Designing a nanobody against the UPF0235 protein Dbac_0406

A leucine in a loop near the end of the target's chain stands out at this site, because the starting nanobody gathers much of its CDR2 loop around it. The target is the UPF0235 protein Dbac_0406 from Desulfovibrionales, possibly just one domain of it.

Target sequence: MCTDHPVFAGPAKNGGWRLGIWVQPGARKTEVAGLHGDFLKIRVQARAVDNKANSALTVFVSKILGIKASQVVIESGHASRQKNLLLDVEEEPDWKVFSEKALGKP

Starting nanobody: QVQLVESGGGLVRTGGSLRLSCAASGSNFNISLTKWYRQAPGLQREWIATILSSNWPVYASSVEGRFTGSRENEETVYLYLNNLEPEDTAVYYCEVLLDDDDDDYWGQGTQVTVSS

Co-folded model of the target and the binder:
Amino acid sequence: MCTDHPVFAGPAKNGGWRLGIWVQPGARKTEVAGLHGDFLKIRVQARAVDNKANSALTVFVSKILGIKASQVVIESGHASRQKNLLLDVEEEPDWKVFSEKALGKP
Amino acid sequence: QVQLVESGGGLVRTGGSLRLSCAASGSNFNISLTKWYRQAPGLQREWIATILSSNWPVYASSVEGRFTGSRENEETVYLYLNNLEPEDTAVYYCEVLLDDDDDDYWGQGTQVTVSS
Repeated sequence: MCTDHPVFAGPAKNGGWRLGIWVQPGARKTEVAGLHGDFLKIRVQARAVDNKANSALTVFVSKILGIKASQVVIESGHASRQKNLLLDVEEEPDWKVFSEKALGKP
Repeated sequence: QVQLVESGGGLVRTGGSLRLSCAASGSNFNISLTKWYRQAPGLQREWIATILSSNWPVYASSVEGRFTGSRENEETVYLYLNNLEPEDTAVYYCEVLLDDDDDDYWGQGTQVTVSS
């Protein structure tokens, strides 16, 4: 798909934006680690895919986007590595800023 | 075992171009993400690029617009260095993250020297 937003992001059906995330638990730190298919792969500093991993993920994503953690909701995949996040935002995220914060200077 | 080899460095004049490569060798692995660094003599190592895919690289401001990263295949990533200046003289390193592996892998570096 040739679009202005990343392959893992798109407008949500009922407003806001969605992110497809592939979670890799048990990492030494939470960081973006590549792609898994069309999903953004994120290593998460939690031992299993559970409520701790879900909380770490939503906090991490909210910080990158500069929004509140309450604005990042796991729409599906609560107990799965493959998750869809709903971003409660009124405007399209700035994907250049997102990329710089997620992938830029360590 | 995974072995990482940077190559493509050399001596060029100001304004010249080089293509660096970062190749992983071994069996049963794919590069998930590549980071490029450089270290000039007497200075700290500097991050310069992160290559997730050919369509989604991020660059340090010092090299943006001049350097381009691309993924050749699952085992090889390139960094094209264009419009080189003497200040770009350094040893260039790649660091890779592999699929389903929490370890990071580094090469031993390739020298780039830019003359006036």

Every structure and outcome here is computed, and none has been confirmed by experiment. Residues are numbered sequentially along each chain, with no antibody numbering scheme. Each round changes the binder and compares it with the reference, the best design so far.

Problem: What does L97T do, putting a small polar side chain in place of a CDR3 leucine?

Solution: Computed binding goes up, and this variant becomes the reference. Binder Leu97 rested on target Ala33 and Arg43, whereas Thr97 only grazes them and Lys41. Meanwhile, binder Ser32 moves its hydrogen bond from the backbone of target Ala33 to that of Leu35 and settles against Gly34 and Leu35. Binder Trp56 leaves target Phe8 and Ser99. The smaller residue may let the whole nanobody seat itself differently.

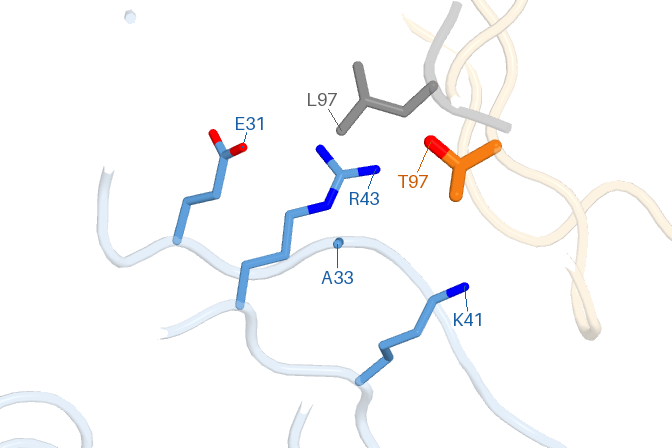
L97T beside target Glu31, Ala33, Lys41 and Arg43, with the old side chain gray, the new one orange and target residues blue. These views use one predicted model apiece and draw its polar contacts as dashes; the text follows the consensus of the predictions, so the two can differ.

Problem: How does S32L+W56Y fare, with a larger, nonpolar residue in CDR1 and a smaller aromatic ring in CDR2?

Solution: The pair is computed to be strongly unfavorable, and no reliable pose emerges. Binder Ser32 fitted against target Gly34 and Leu35, while Trp56 lay on target His5, Pro6 and Trp95. Leucine has no hydroxyl to bond with the Leu35 backbone and may crowd it, though either change could contribute.

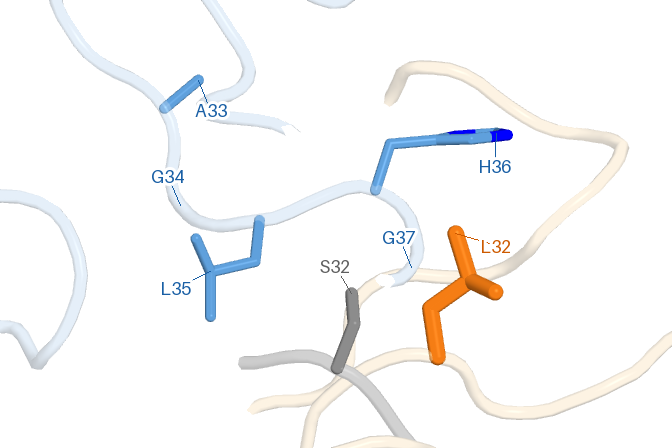
S32L near target Ala33, Gly34, Leu35, His36 and Gly37.

Problem: What about W56Y+D99E, which pairs that tyrosine with a longer acid in CDR3?

Solution: This variant is expected to be a weaker binder. Binder Tyr56 rests on target Ser99 instead of His5, Pro6 and Trp95. Binder Glu99 still touches target His36, but trades the aspartate's hydrogen bonds with His36 and Gly37 for a backbone bond to Lys41. Binder Leu52 also loses target Phe98, and Ser32 packs less closely. Poorer nonpolar packing may outweigh the polar contacts gained.

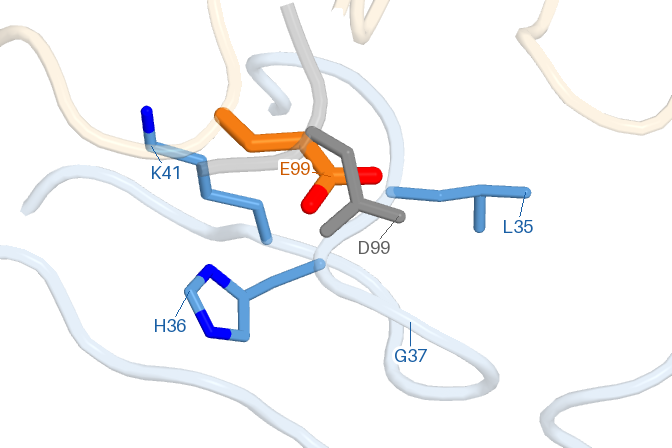
D99E with target Leu35, His36, Gly37 and Lys41.

Problem: Where does L33N+W56Y lead, making a CDR1 leucine polar alongside the CDR2 tyrosine?

Solution: Computed binding drops sharply, and the complex cannot be modelled with confidence. Binder Leu33 covered target Ala33 and Gly34, a stretch of strand with almost no side-chain bulk. Asparagine plausibly suits that surface poorly, but the simultaneous removal of binder Trp56 leaves the cause open.

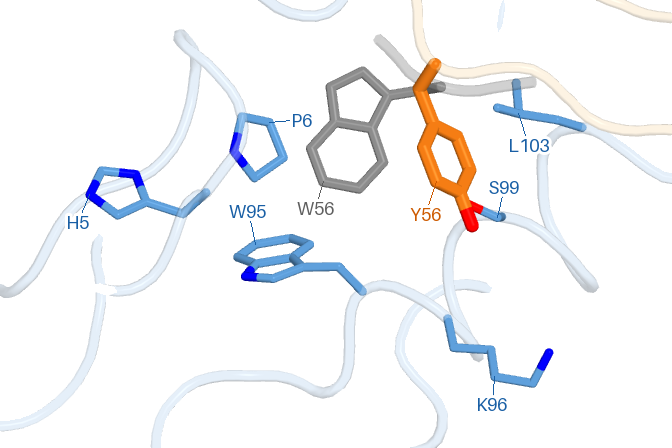
W56Y, drawn on the reference pose, with target His5, Pro6, Trp95, Lys96, Ser99 and Leu103.

Problem: What happens when D99Y+D102I exchanges two CDR3 acids for uncharged residues?

Solution: Computed binding is about level, so the reference stays. Binder Tyr99 keeps the aspartate's contact with target His36 and a hydrogen bond to the Gly37 backbone. Binder Ile102 gives up the salt bridge to target Arg81, but packs on Gln24 and Ala27 and retains a backbone bond to Arg43. New packing may compensate for the lost charge pair.

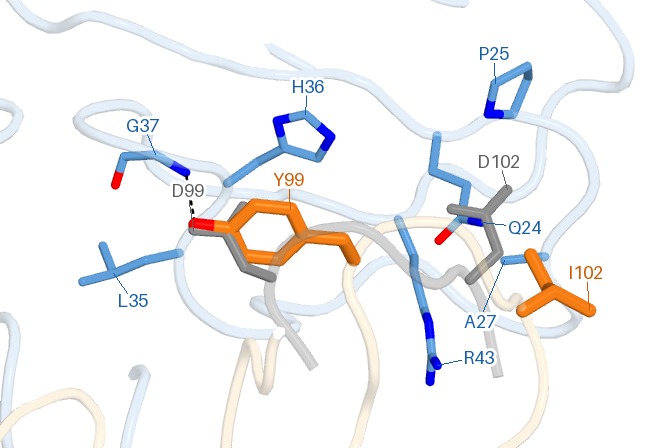
D99Y+D102I among target Gln24, Pro25, Ala27, Leu35, His36, Gly37 and Arg43.

Problem: What follows from L33I+D102E, which swaps in close chemical relatives in CDR1 and CDR3?

Solution: A much weaker binder is expected, with no dependable pose. Isoleucine branches nearer the backbone than leucine and may fit badly on target Ala33 and Gly34. Glutamate reaches farther than binder Asp102, which met target Gln24, Arg43 and Arg81. The effects cannot be separated here, but similar chemistry does not guarantee a similar fit.

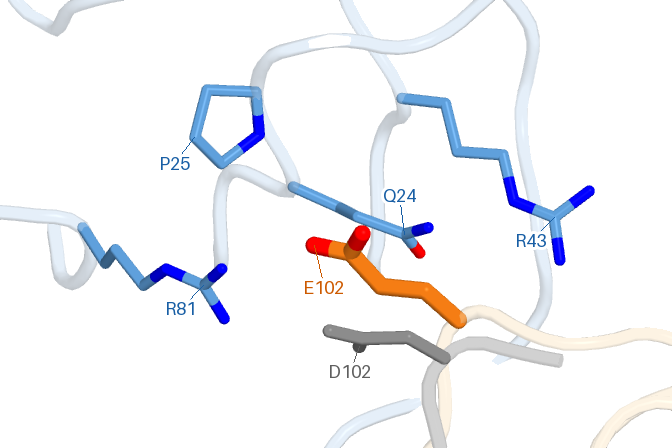
D102E, drawn on the reference pose, with target Gln24, Pro25, Arg43 and Arg81.

Problem: How does L33H+D99N compare, with a polar ring in CDR1 and a neutral amide in CDR3?

Solution: It is computed to be highly unfavorable, and its placement on the target is uncertain. Asparagine could in principle hydrogen-bond with target His36 and Gly37 as binder Asp99 did. Suspicion falls more on losing binder Leu33 from target Ala33 and Gly34, since every variant replacing it fares badly, though always with a second change.

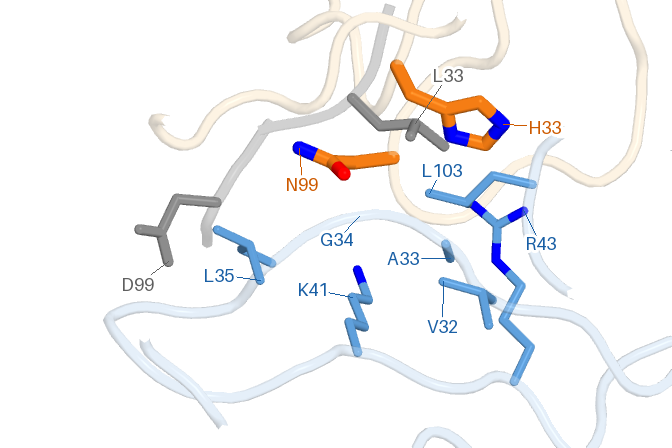
L33H+D99N with target Val32, Ala33, Gly34, Leu35, Lys41, Arg43 and Leu103.

Problem: What is the effect of T50L+D104T, which removes a hydroxyl from CDR2 and a charge from CDR3?

Solution: Computed binding falls steeply, leaving no trustworthy pose. Binder Thr50 both packed on target Leu103 and hydrogen-bonded to its backbone, while binder Asp104 formed a salt bridge with target Arg43. Neither replacement can reproduce its predecessor's polar interaction, and either loss could matter.

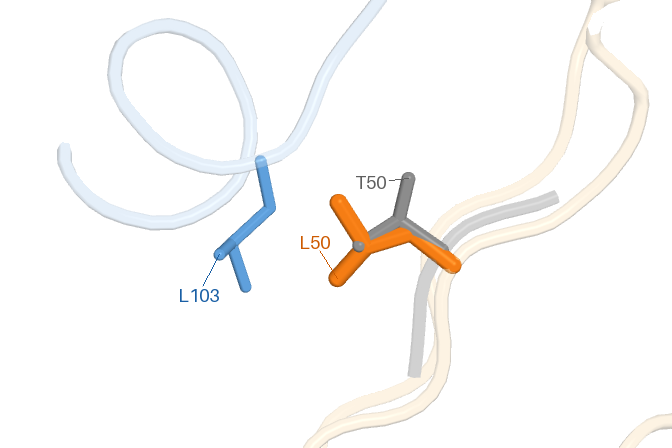
T50L, drawn on the reference pose, beside target Leu103.

Problem: What comes of V58K+D100M, adding a positive charge to CDR2 and removing a negative one from CDR3?

Solution: The variant is expected to be a stronger binder, and both changes enter the reference. Binder Val58 touched target Ser99, Leu103 and Gly104, while Lys58 lies along Leu103 and the oppositely charged Glu100. Binder Met100 packs on target His36, where Asp100 had no lasting partner. Elsewhere, binder Lys35 gains a salt bridge with target Glu31 and contact with Pro106, and binder Thr97 settles on target Ala33. Binder Asp99 loses its backbone bond to His36. Both new side chains plausibly help, but neither is tested alone.

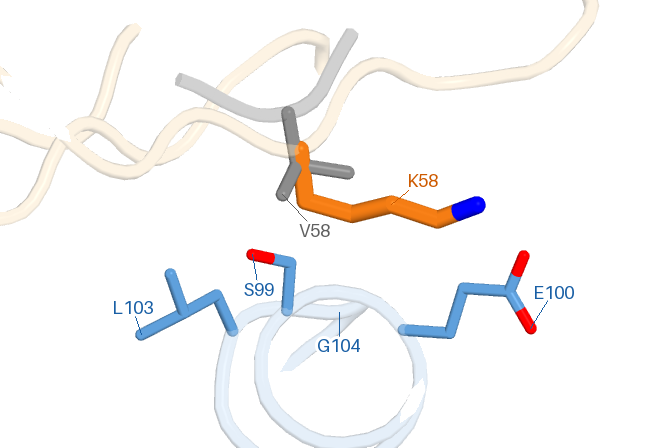
V58K with target Ser99, Glu100, Leu103 and Gly104.

Problem: How does L52G+M100T do, shrinking one residue in CDR2 and another in CDR3?

Solution: Computed binding goes down heavily, and no convincing pose is found. Binder Leu52 filled a largely nonpolar patch made by target Phe8, Gly34, Leu35, Phe98 and Leu103. Glycine would leave that space empty, which seems the likelier cause, though threonine may also lose the methionine's reach to target His36.

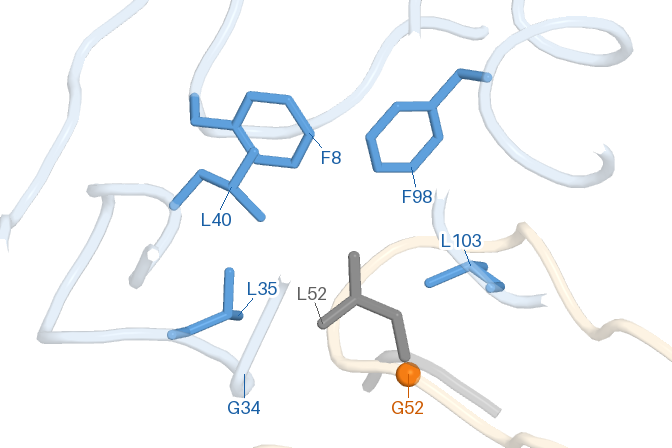
L52G, drawn on the reference pose, with target Phe8, Gly34, Leu35, Leu40, Phe98 and Leu103.

Problem: What does W56Y do in CDR2 on its own?

Solution: It is computed to be unfavorable. Binder Tyr56 keeps target Pro6 but exchanges His5 and Trp95 for Lys96 and Ser99. Binder Thr50 loses its hydrogen bond to target Leu103, and binder Leu52 again leaves target Phe98. In this setting, the smaller ring appears to unsettle its CDR2 neighbors.

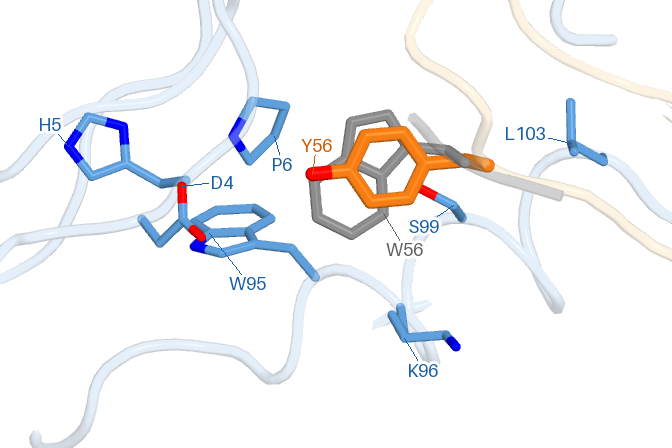
W56Y with target Asp4, His5, Pro6, Trp95, Lys96, Ser99 and Leu103.

Problem: What if D99Y+D104Y places tyrosines at two acidic positions of CDR3?

Solution: A weaker binder is expected. Binder Tyr99 packs on target Leu35 and Gly37 in place of the aspartate's hydrogen bond to Gly37. Binder Tyr104 only brushes target Arg43, and the salt bridge is gone. Because Tyr99 was tolerated in an earlier pairing, that missing bridge is the more probable explanation.

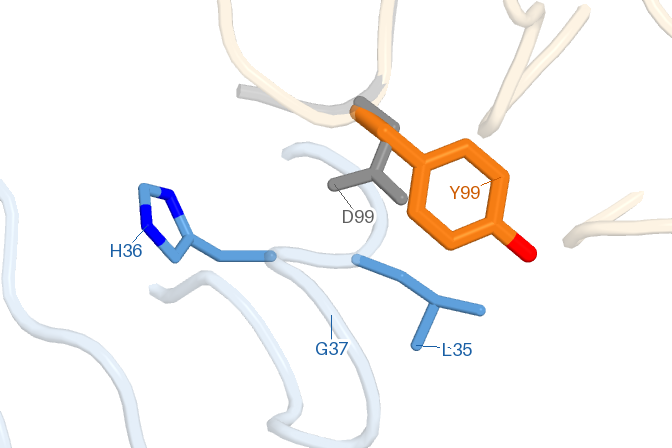
D99Y beside target Leu35, His36 and Gly37.

Problem: How do two CDR3 glutamates fare in T97E+D102E?

Solution: Computed binding goes down. Binder Glu97 keeps contact with target Ala33 and bridges to Arg43, but also approaches the like charge of target Glu31. Binder Asp104 loses its own bridge to Arg43, so the new one may merely displace it. Binder Glu102 hardly reaches target Gln24, Arg43 and Arg81, all of which the shorter aspartate engaged.

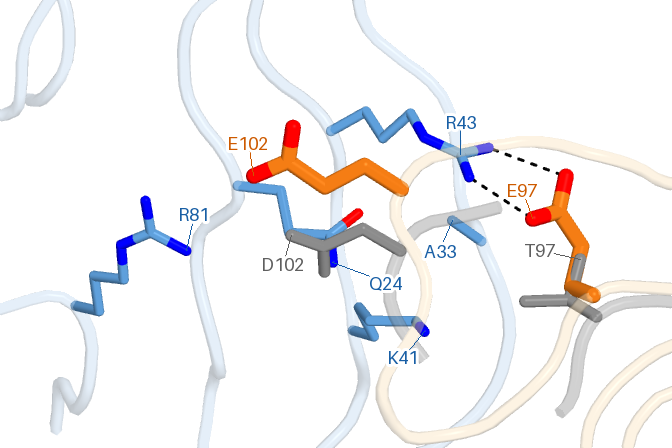
T97E+D102E with target Gln24, Ala33, Lys41, Arg43 and Arg81.

Problem: What results from L52K+D101N, introducing a charge in CDR2 and neutralizing one in CDR3?

Solution: The pair is computed to be very unfavorable, with no credible pose. Binder Asp101 bonded to target Lys41 through its backbone, which asparagine could also do. The more likely trouble is forcing a charged lysine among target Phe8, Leu35, Phe98 and Leu103, where binder Leu52 sat.

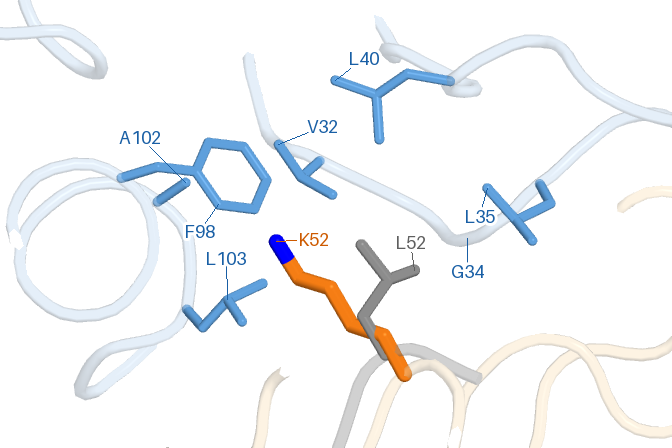
L52K, drawn on the reference pose, with target Val32, Gly34, Leu35, Leu40, Phe98, Ala102 and Leu103.

Problem: What does L98I+D101E bring, keeping the chemical class of two CDR3 residues?

Solution: Computed binding is essentially unchanged, and the reference stands. Binder Glu101 retains the backbone hydrogen bond to target Lys41, while binder Ile98 loses the one Leu98 made to that lysine. A new bond from binder Thr97 to the target Ala33 backbone may offset the loss.

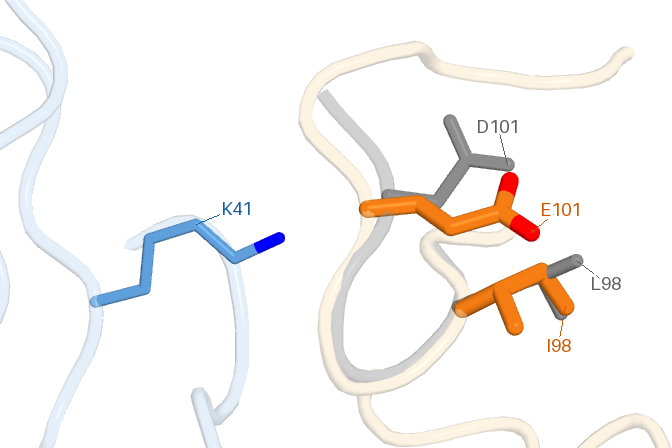
L98I+D101E beside target Lys41.

Problem: How does L52Q+W56Y perform, making two CDR2 positions more polar?

Solution: This is expected to be a far weaker binder, and its pose is unresolved. Removing binder Trp56 from target His5, Pro6 and Trp95 was less costly alone, so Gln52 appears to add to the harm. Its amide is probably a poor match for the nonpolar patch around target Phe98 and Leu103.

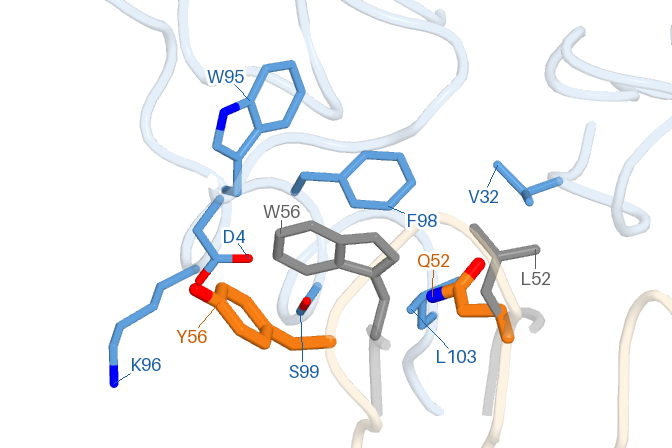
L52Q+W56Y, drawn on the reference pose, with target Asp4, Val32, Trp95, Lys96, Phe98, Ser99 and Leu103.

Problem: What happens with W56Y+P57Y, which sets two tyrosines side by side in CDR2?

Solution: Computed binding goes up, and both changes join the reference. Binder Tyr56 keeps the tryptophan's contacts with target Pro6 and Trp95 and trades His5 for Phe98, while binder Lys58 gains target Gly104. Binder Tyr57, like the proline, only skims target Ser99 and Leu103. Since W56Y alone was unfavorable on the same reference, P57Y makes the difference in this pairing, although its own contacts do not explain why. Removing the rigid proline may free the loop to position Tyr56 better.

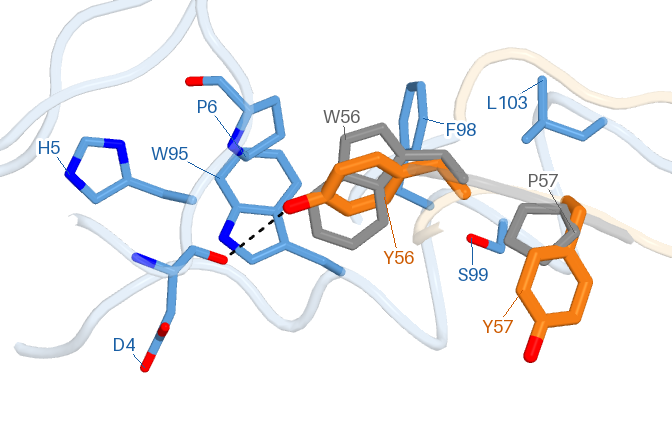
W56Y+P57Y with target Asp4, His5, Pro6, Trp95, Phe98, Ser99 and Leu103.

The best design overall carries W56Y+P57Y+V58K+L97T+D100M. It is expected to be a much stronger binder than the starting nanobody, and its interface is modelled with confidence.

Final nanobody: QVQLVESGGGLVRTGGSLRLSCAASGSNFNISLTKWYRQAPGLQREWIATILSSNYYKYASSVEGRFTGSRENEETVYLYLNNLEPEDTAVYYCEVTLDMDDDDYWGQGTQVTVSS

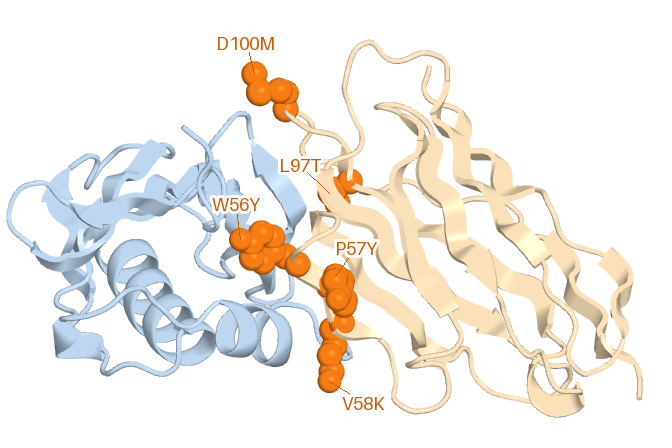
The whole final complex, with the target pale blue, the binder pale orange and side chains that differ from the start as orange spheres.

For this target, the predictions favor a close-fitting nonpolar center. Binder Leu52 sits among target Gly34, Leu35, Phe98 and Leu103, and binder Leu33 covers target Ala33 and Gly34. Small hydroxyl side chains at binder positions 32 and 50 bond to the backbones of target Leu35 and Leu103. Every variant altering one of these positions fares much worse, though each carries another change. Framework residues Tyr37 and Trp47 of the binder add packing around target Pro106.

Around that center, the predictions favor an aromatic residue at binder position 56 against target Pro6 and Trp95, with tyrosine helping only alongside Tyr57. They favor a small, uncharged threonine at 97 and the pairing of Lys58 with Met100, which respectively form a salt bridge with target Glu100 and pack on target His36. Binder Lys35 and Asp104 supply matching charges for target Glu31 and Arg43, while positions 99 and 101 appear more tolerant. The choices they disfavor are glycine or polar residues at binder position 52, an acid at 97 near target Glu31, glutamate at 102 and loss of the charge at 104.